Researcher: How can a small helical binder cover an exposed hydrophobic patch while satisfying the charges and backbone groups around it? That is the problem posed by the G domain of the GTPase Era from Fusobacterium nucleatum subsp. nucleatum.

The target is: KAGFIAVVGRPNVGKSTLINKLVSEKVAIVSDKAGTTRDNIKGILNFKDNQYIFIDTPGIHKPQHLLGEYMTNIAVKILKDVDIILFLIDASKPIGTGDMFVMDRINENSKKPRILLVNKVDLISDEQKEEKIKEIEEKLGKFDKIIFASGMYSFGISQLLEALDPYLED

The starting minibinder is: NRLEYLAEVIKEAIAYIGELAQEIKELLNEYIKSGGDPEIKEELMDAIDILKEVINTLPIAARDVREELQ

Backbone model:
Amino acid sequence: KAGFIAVVGRPNVGKSTLINKLVSEKVAIVSDKAGTTRDNIKGILNFKDNQYIFIDTPGIHKPQHLLGEYMTNIAVKILKDVDIILFLIDASKPIGTGDMFVMDRINENSKKPRILLVNKVDLISDEQKEEKIKEIEEKLGKFDKIIFASGMYSFGISQLLEALDPYLED
Amino acid sequence: NRLEYLAEVIKEAIAYIGELAQEIKELLNEYIKSGGDPEIKEELMDAIDILKEVINTLPIAARDVREELQ
């Protein structure tokens, strides 16, 4: 089975580290996906007869006028085209307007399954983890699954793959 | 016109890449001088990630130009 997974989040939440940890080489694939999605493939993981195709989705931030609009349009095209949305946040930081803006774009452009990866939990206490869960529900809403990981991904990876598996397609 | 729009997007991206590269150079110097100030590290990591995202728009924009010419 295979699935296209949009990896979304603000800068410095660990997107690049996650992709680098999971994948081997960028490989051309045969797909009906749009060229924008194919251009943003950052890695492919083959594991237990499944193929996980990770799409690096541009962060939605406020750069220059036309560039910012263009980058947002790229993100929107990817969100409409993928099978699964993997939203990343940094556990050590408050959920801010930037995170909520990203969630708004997801809500506007996709009804696909949404998995939240709460990264860098090694930087917070167990009590702060419980507070973070409440903050997530209040500010971001509901996700199909919530996964916790360390900043260098020493844990969280197998739980992530298990969360993705039900949404992969033939 | 679509080609004119893409030309302006590319022009803005190139200018912003230059600005980000200069900012990263300055932050790196400050980080080294500070002996590893964690606030400067955070700013540096943010700027690097933004630079990567802006750079990655160029191949996409180039493909969009090619498609428009066809």
């Amino acid at each position: 089975k295979a699935g296209f997974i949009a990896v979304v989040g603000r800068p410095n939440v660990g997107k690049s580290t996650l992709i680098n940890k999971l994948v081997s080489e960028k490989v051309a694939i045969v797909s009906d996906k749009a060229g924008t999605t194919r251009d943003n493939i950052k890695g492919i993981l083959n594991f237990k007869d499944n193929q996980y195709i990770f799409i690096d989705t541009p962060g939605i931030h406020k750069p220059q006028h036309l560039l910012g609009e263009y980058m947002t349009n790229i993100a929107v095209k990817i969100l409409k085209d993928v099978d699964i949305i993997l939203f990343l946040i940094d556990a050590s930081k408050p959920i801010g307007t930037g995170d909520m803006f990203v969630m708004d774009r997801i809500n506007e452009n996709s009804k696909k399954p949404r998995i939240l990866l709460v990264n860098k939990v090694d930087l917070i206490s167990d009590e702060q983890k419980e507070e973070k869960i409440k903050e997530i529900e209040e500010k971001l809403g509901k996700f199909d699954k919530i996964i916790f990981a360390s900043g260098m991904y020493s844990f969280g990876i197998s739980q992530l793959l298990e969360a993705l598996d039900p949404y992969l397609e033939d | 016109n679509r080609l004119e729009y893409l030309a302006e997007v590319i022009k803005e991206a190139i200018a912003y890449i230059g600005e980000l590269a200069q900012e990263i150079k300055e932050l790196l110097n400050e980080y080294i001088k500070s002996g590893g100030d964690p606030e400067i590290k955070e700013e540096l990591m943010d700027a690097i990630d933004i630079l990567k995202e802006v750079i990655n728009t160029l191949p996409i924009a180039a493909r969009d130009v090619r498609e428009e010419l066809q």

Modeller: Every structure and binding effect here, however plausible, is a prediction rather than a measurement. The binder's first helix lies against target L66, L67 and Y70. Its second runs from target K93 and N12, past K15 and M71, to D39. Each variant is compared with the working design, the best so far.

Researcher: What does D49->E/E53->M/P59->A do?

Modeller: Predicted binding is about the same, so we keep the starting design. Methionine 53 trades a salt bridge to target K15 and a hydrogen bond to target G59 for more packing, while the longer E49 takes over the bridge. These changes may cancel.

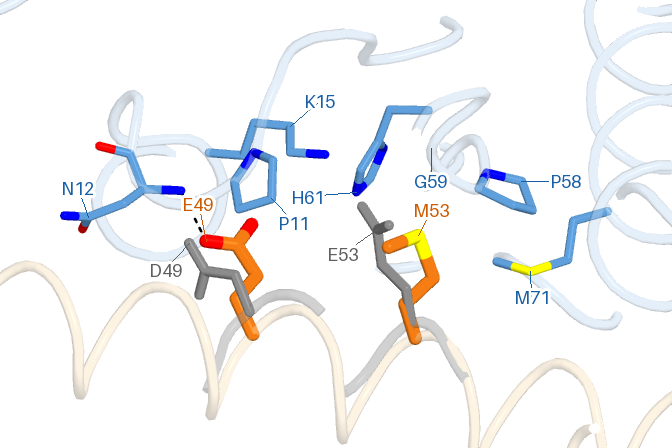
E53->M and D49->E near target K15 and M71, with old side chains gray, new ones orange and target residues blue. Each close-up shows one of several predicted models, with close polar atoms joined by dashes; the text goes by what most predictions agree on, which may be fewer bonds.

Researcher: And A13->M/D46->L/K52->L/T57->F?

Modeller: It is predicted to bind worse. F57 reaches more of the hydrophobic patch, but leucine 46 cannot hydrogen-bond to target N12, and binder E53 loses its salt bridge. The polar losses may outweigh the packing.

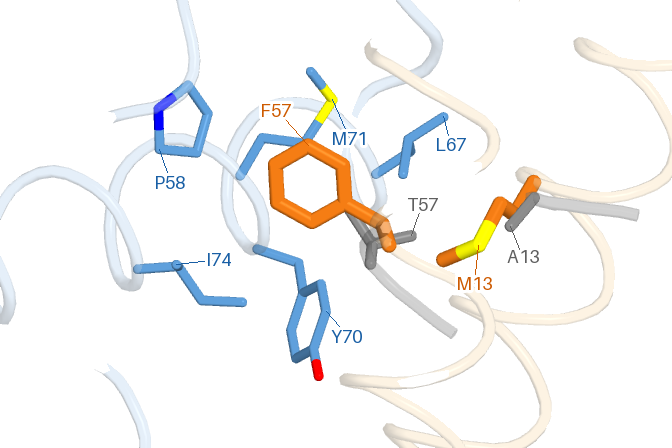
T57->F and A13->M beside target L67, Y70 and M71.

Researcher: What about E12->Q/E53->T/R63->K/D64->Y?

Modeller: The calculation disfavors it. The binder sits differently, without E12's hydrogen bonds to the backbone of target L66 and L67 or the salt bridges to target K15 and D39. Those links probably help set its orientation.

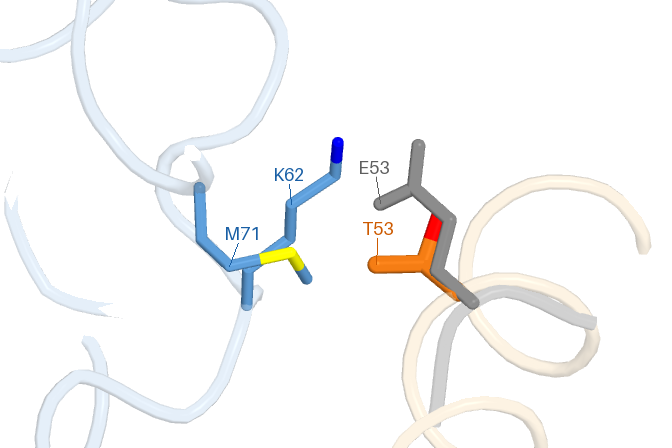
E53->T near target K62 and M71, with the old binder laid onto the new pose.

Researcher: How does E42->D/D46->T/D49->E/E53->M fare?

Modeller: Predicted binding is stronger, and this becomes the working design. D42 keeps the salt bridge to target K93 and adds a hydrogen bond to target N12, which binder T46 also bonds. M53 rests against target P58 and M71. The replacements at 49 and 53 appeared earlier without benefit, suggesting that 42 and 46 contribute, though neither is isolated.

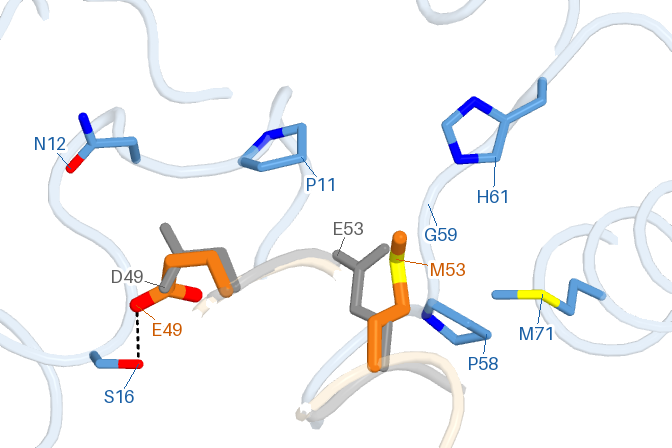
E53->M and D49->E among target P11, N12, P58 and M71.

Researcher: What follows from M53->E/I55->V/A61->V/D64->E?

Modeller: The calculation has no real preference, so the working design stays. E53 regains the bridge to target K15 in place of methionine's packing, apparently an even trade. Positions 61 and 64 still meet target Y70.

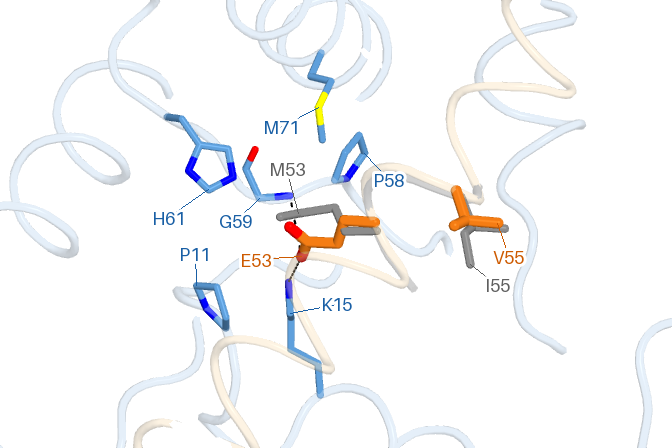
M53->E and I55->V with target K15, G59 and M71.

Researcher: And V9->I/E12->V/M45->K/M53->W?

Modeller: By the model, it is far less likely to bind. No reliable placement emerges, so any explanation is tentative. Valine cannot make E12's side-chain hydrogen bonds, and tryptophan may be too bulky beside the target's P58 loop.

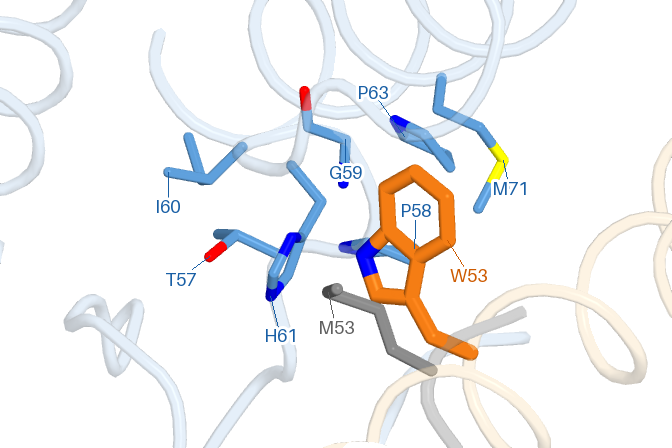
M53->W with target P58, G59 and M71.

Researcher: What does Y16->R/Q22->K/I24->V/T46->D give?

Modeller: Predicted binding is weaker. R16 still touches target L67 but brings a positive charge near target K62. Binder positions 42 and 46 also lose their hydrogen bonds to target N12. Either effect could hurt.

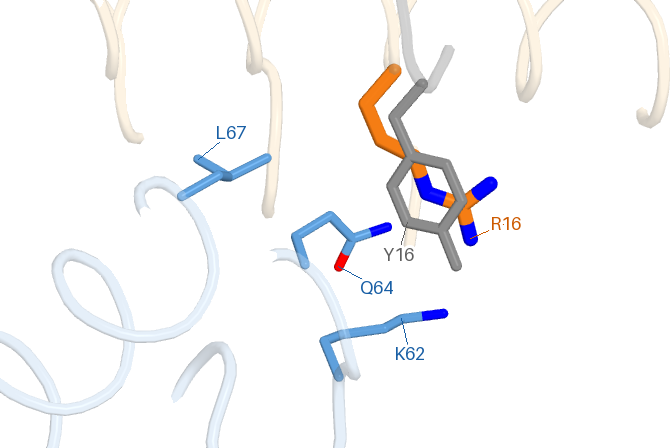
Y16->R near target K62, Q64 and L67.

Researcher: How about R2->Y/Y5->F/K33->A/T57->I?

Modeller: It is slightly favored by the calculation, and all four replacements carry forward. I57 touches target M71 as well as Y70, plausibly because isoleucine suits this oily surface better than threonine. F5 preserves the old packing, Y2 only grazes the target, and A33 makes no lasting contact.

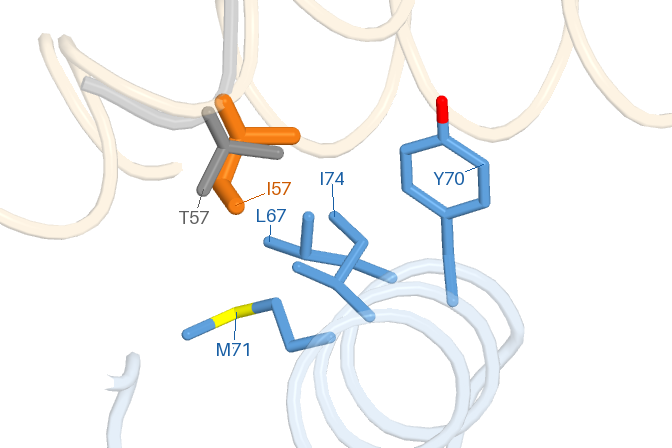
T57->I beside target L67, Y70, M71 and I74.

Researcher: What happens with D42->Y/M53->I/I57->Y/R63->Q?

Modeller: This variant is predicted to bind far worse. Y57 makes broad contact, but the salt bridges to target K93 and D39 vanish, and I53 packs less than methionine did. A larger central residue apparently cannot make up for losses at both ends of the helix.

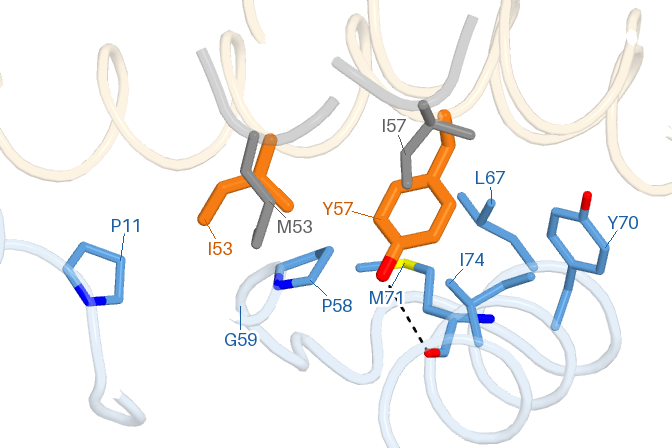
I57->Y and M53->I among target P58, G59, Y70 and M71.

Researcher: And F5->Y/M45->Q/I60->L?

Modeller: These replacements are predicted to destabilize the complex. Y5 and L60 gain hydrogen bonds to target Y70, but position 60 leaves target I74, and binder E49 loses its hold on target P11 and N12. Side-chain shape at 60 may matter, though it is not tested alone.

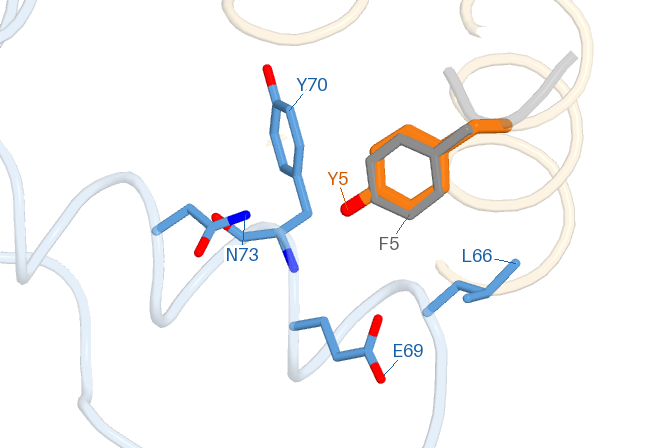
F5->Y near target L66, E69 and Y70.

Researcher: What of Y16->R/T46->D/E49->D/I57->T?

Modeller: Binding is predicted to be weaker. T57 loses target Y70, binder V9 and A13 come away from target L67, and binder D42 stops bonding to target N12. D49 keeps its bond to the target backbone, so thinner hydrophobic coverage seems a likelier cause than the shorter acid.

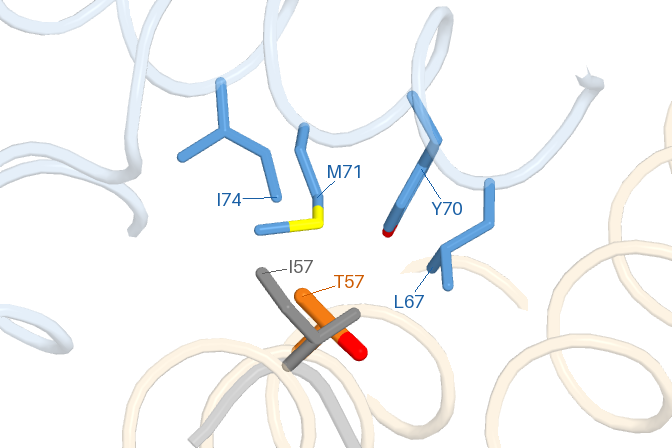
I57->T with target L67, Y70 and M71.

Researcher: How does V9->M/I57->V/R63->S compare?

Modeller: It is disfavored by the calculation. M9 and V57 maintain the hydrophobic contacts, but serine 63 gives up arginine's bridge to target D39 and its hydrogen bonds to target G35 and T36. Losing that reach and charge is a plausible cause.

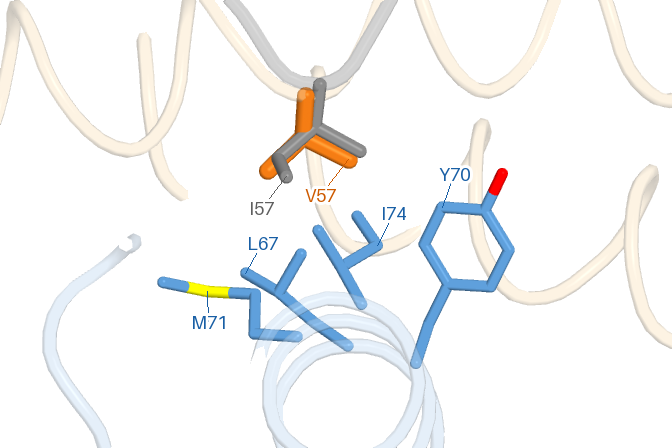
I57->V beside target L67, Y70 and M71.

Researcher: And K25->A/Y31->L/I32->K/M53->E?

Modeller: Predicted binding is essentially unchanged, and nothing is adopted. The first three positions lie off the interface. Position 53 again swaps packing for the bridge to target K15, suggesting that either chemistry fits this boundary between charged and oily surfaces.

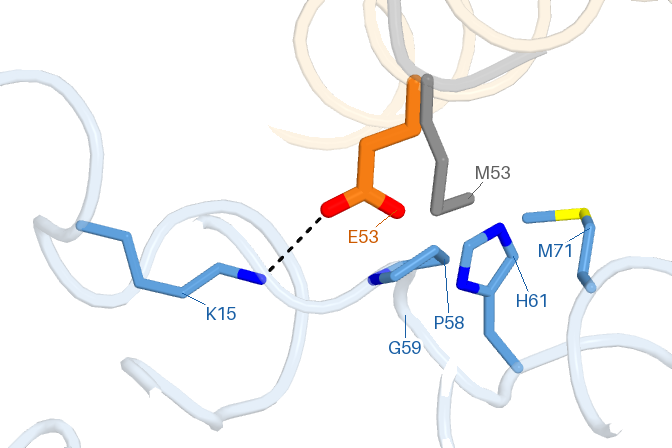
M53->E near target K15, P58 and M71.

Researcher: What does E12->I/T46->Y/E49->Y do?

Modeller: It makes binding much less likely, by the model, which finds no dependable pose. Both glutamates had hydrogen-bonded to the target backbone, and two tyrosines may crowd the target's P11 loop, but there are no new contacts to confirm a cause.

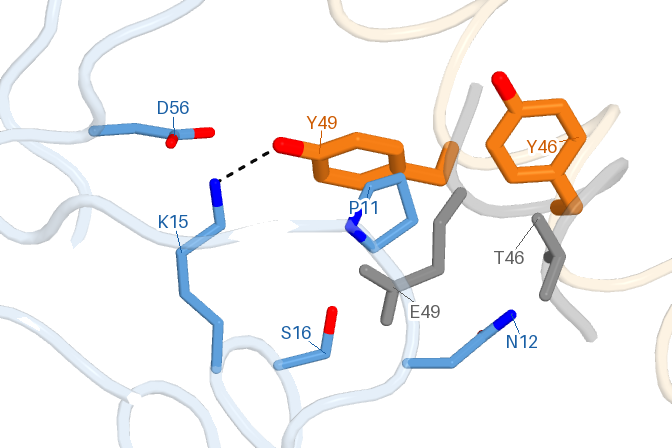
E49->Y and T46->Y with target P11, N12 and K15.

Researcher: How about E43->R/K52->E/I60->M?

Modeller: This set is predicted to stabilize the complex and joins the working design. M60 keeps target I74, extends to target D39 and N40, and bonds through its backbone to target Y70, although binder R63 loses its bond to target T36. Methionine's flexible length may help. R43 and E52 make no lasting contact, but their charges could also contribute.

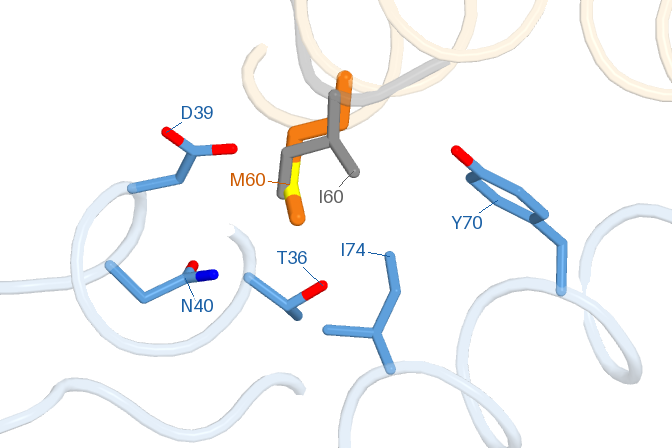
I60->M among target D39, N40, Y70 and I74.

Researcher: What comes of A13->I/T46->Q/A61->N?

Modeller: It is predicted to bind worse. All three positions keep their contacts, while binder Y16 shifts from target L67 toward H61 and K62. The contacts do not clearly explain the decline.

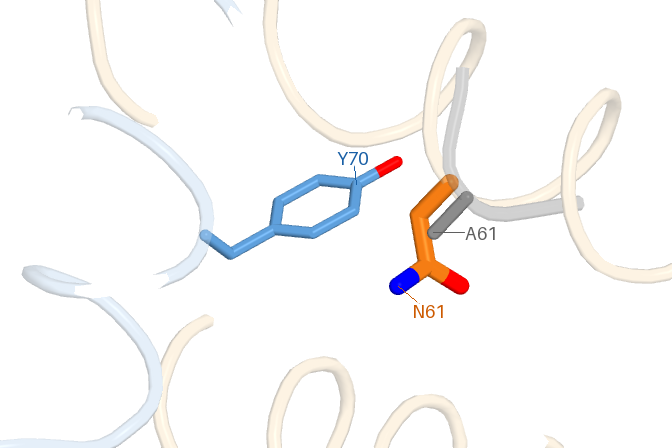
A61->N beside target Y70.

Researcher: And Y2->H/M45->S/I57->M?

Modeller: It is about as likely to bind, by the model, so the working design stands. M57 adds contact with target I74, perhaps offset as binder L6, Y16 and D42 lose contacts with target Y70, L67 and N12, respectively.

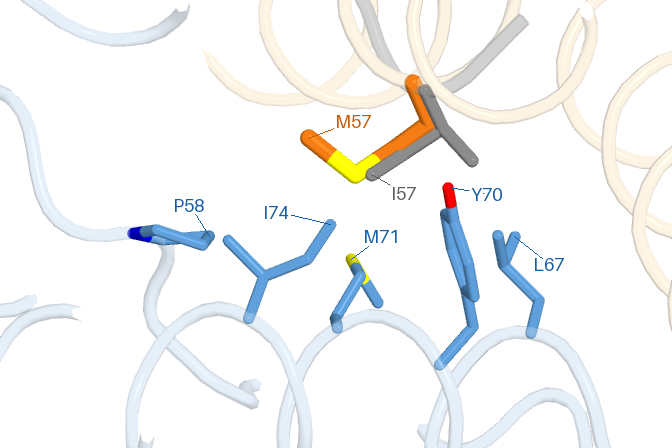
I57->M near target L67, Y70, M71 and I74.

Researcher: Which design is best overall?

Modeller: The one combining E42->D/D46->T/D49->E/E53->M, R2->Y/Y5->F/K33->A/T57->I and E43->R/K52->E/I60->M. It is predicted to bind far better than the start, with moderate confidence in the modelled interface.

Its sequence is: NYLEFLAEVIKEAIAYIGELAQEIKELLNEYIASGGDPEIKDRLMTAIEILEMVINILPMAARDVREELQ

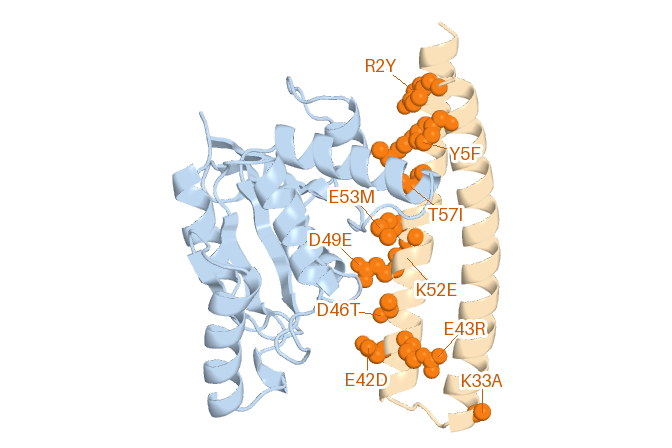
The final complex, with the target pale blue, the binder pale orange and side chains that differ from the start as orange spheres.

Researcher: So what does this target want from a binder?

Modeller: The predictions favor a hydrophobic center held between polar anchors, though grouped replacements leave individual roles inferred. Binder F5, L6, V9, A13 and Y16 cover target L66, L67 and Y70. A nonpolar chain such as isoleucine or methionine suits position 57, against target Y70 and M71, and methionine at 60 spans target I74 and N40. Position 53 accepts methionine or glutamate.

Around that center, they favor glutamate at 12 for the backbone of target L66 and L67, aspartate at 42 for target K93 and N12, an acid at 49 for the backbone of target N12, and arginine at 63 for target D39. They disfavor variants that remove these anchors, even when central packing grows, and those that put arginine at 16, tryptophan at 53, or tyrosines at 46 and 49.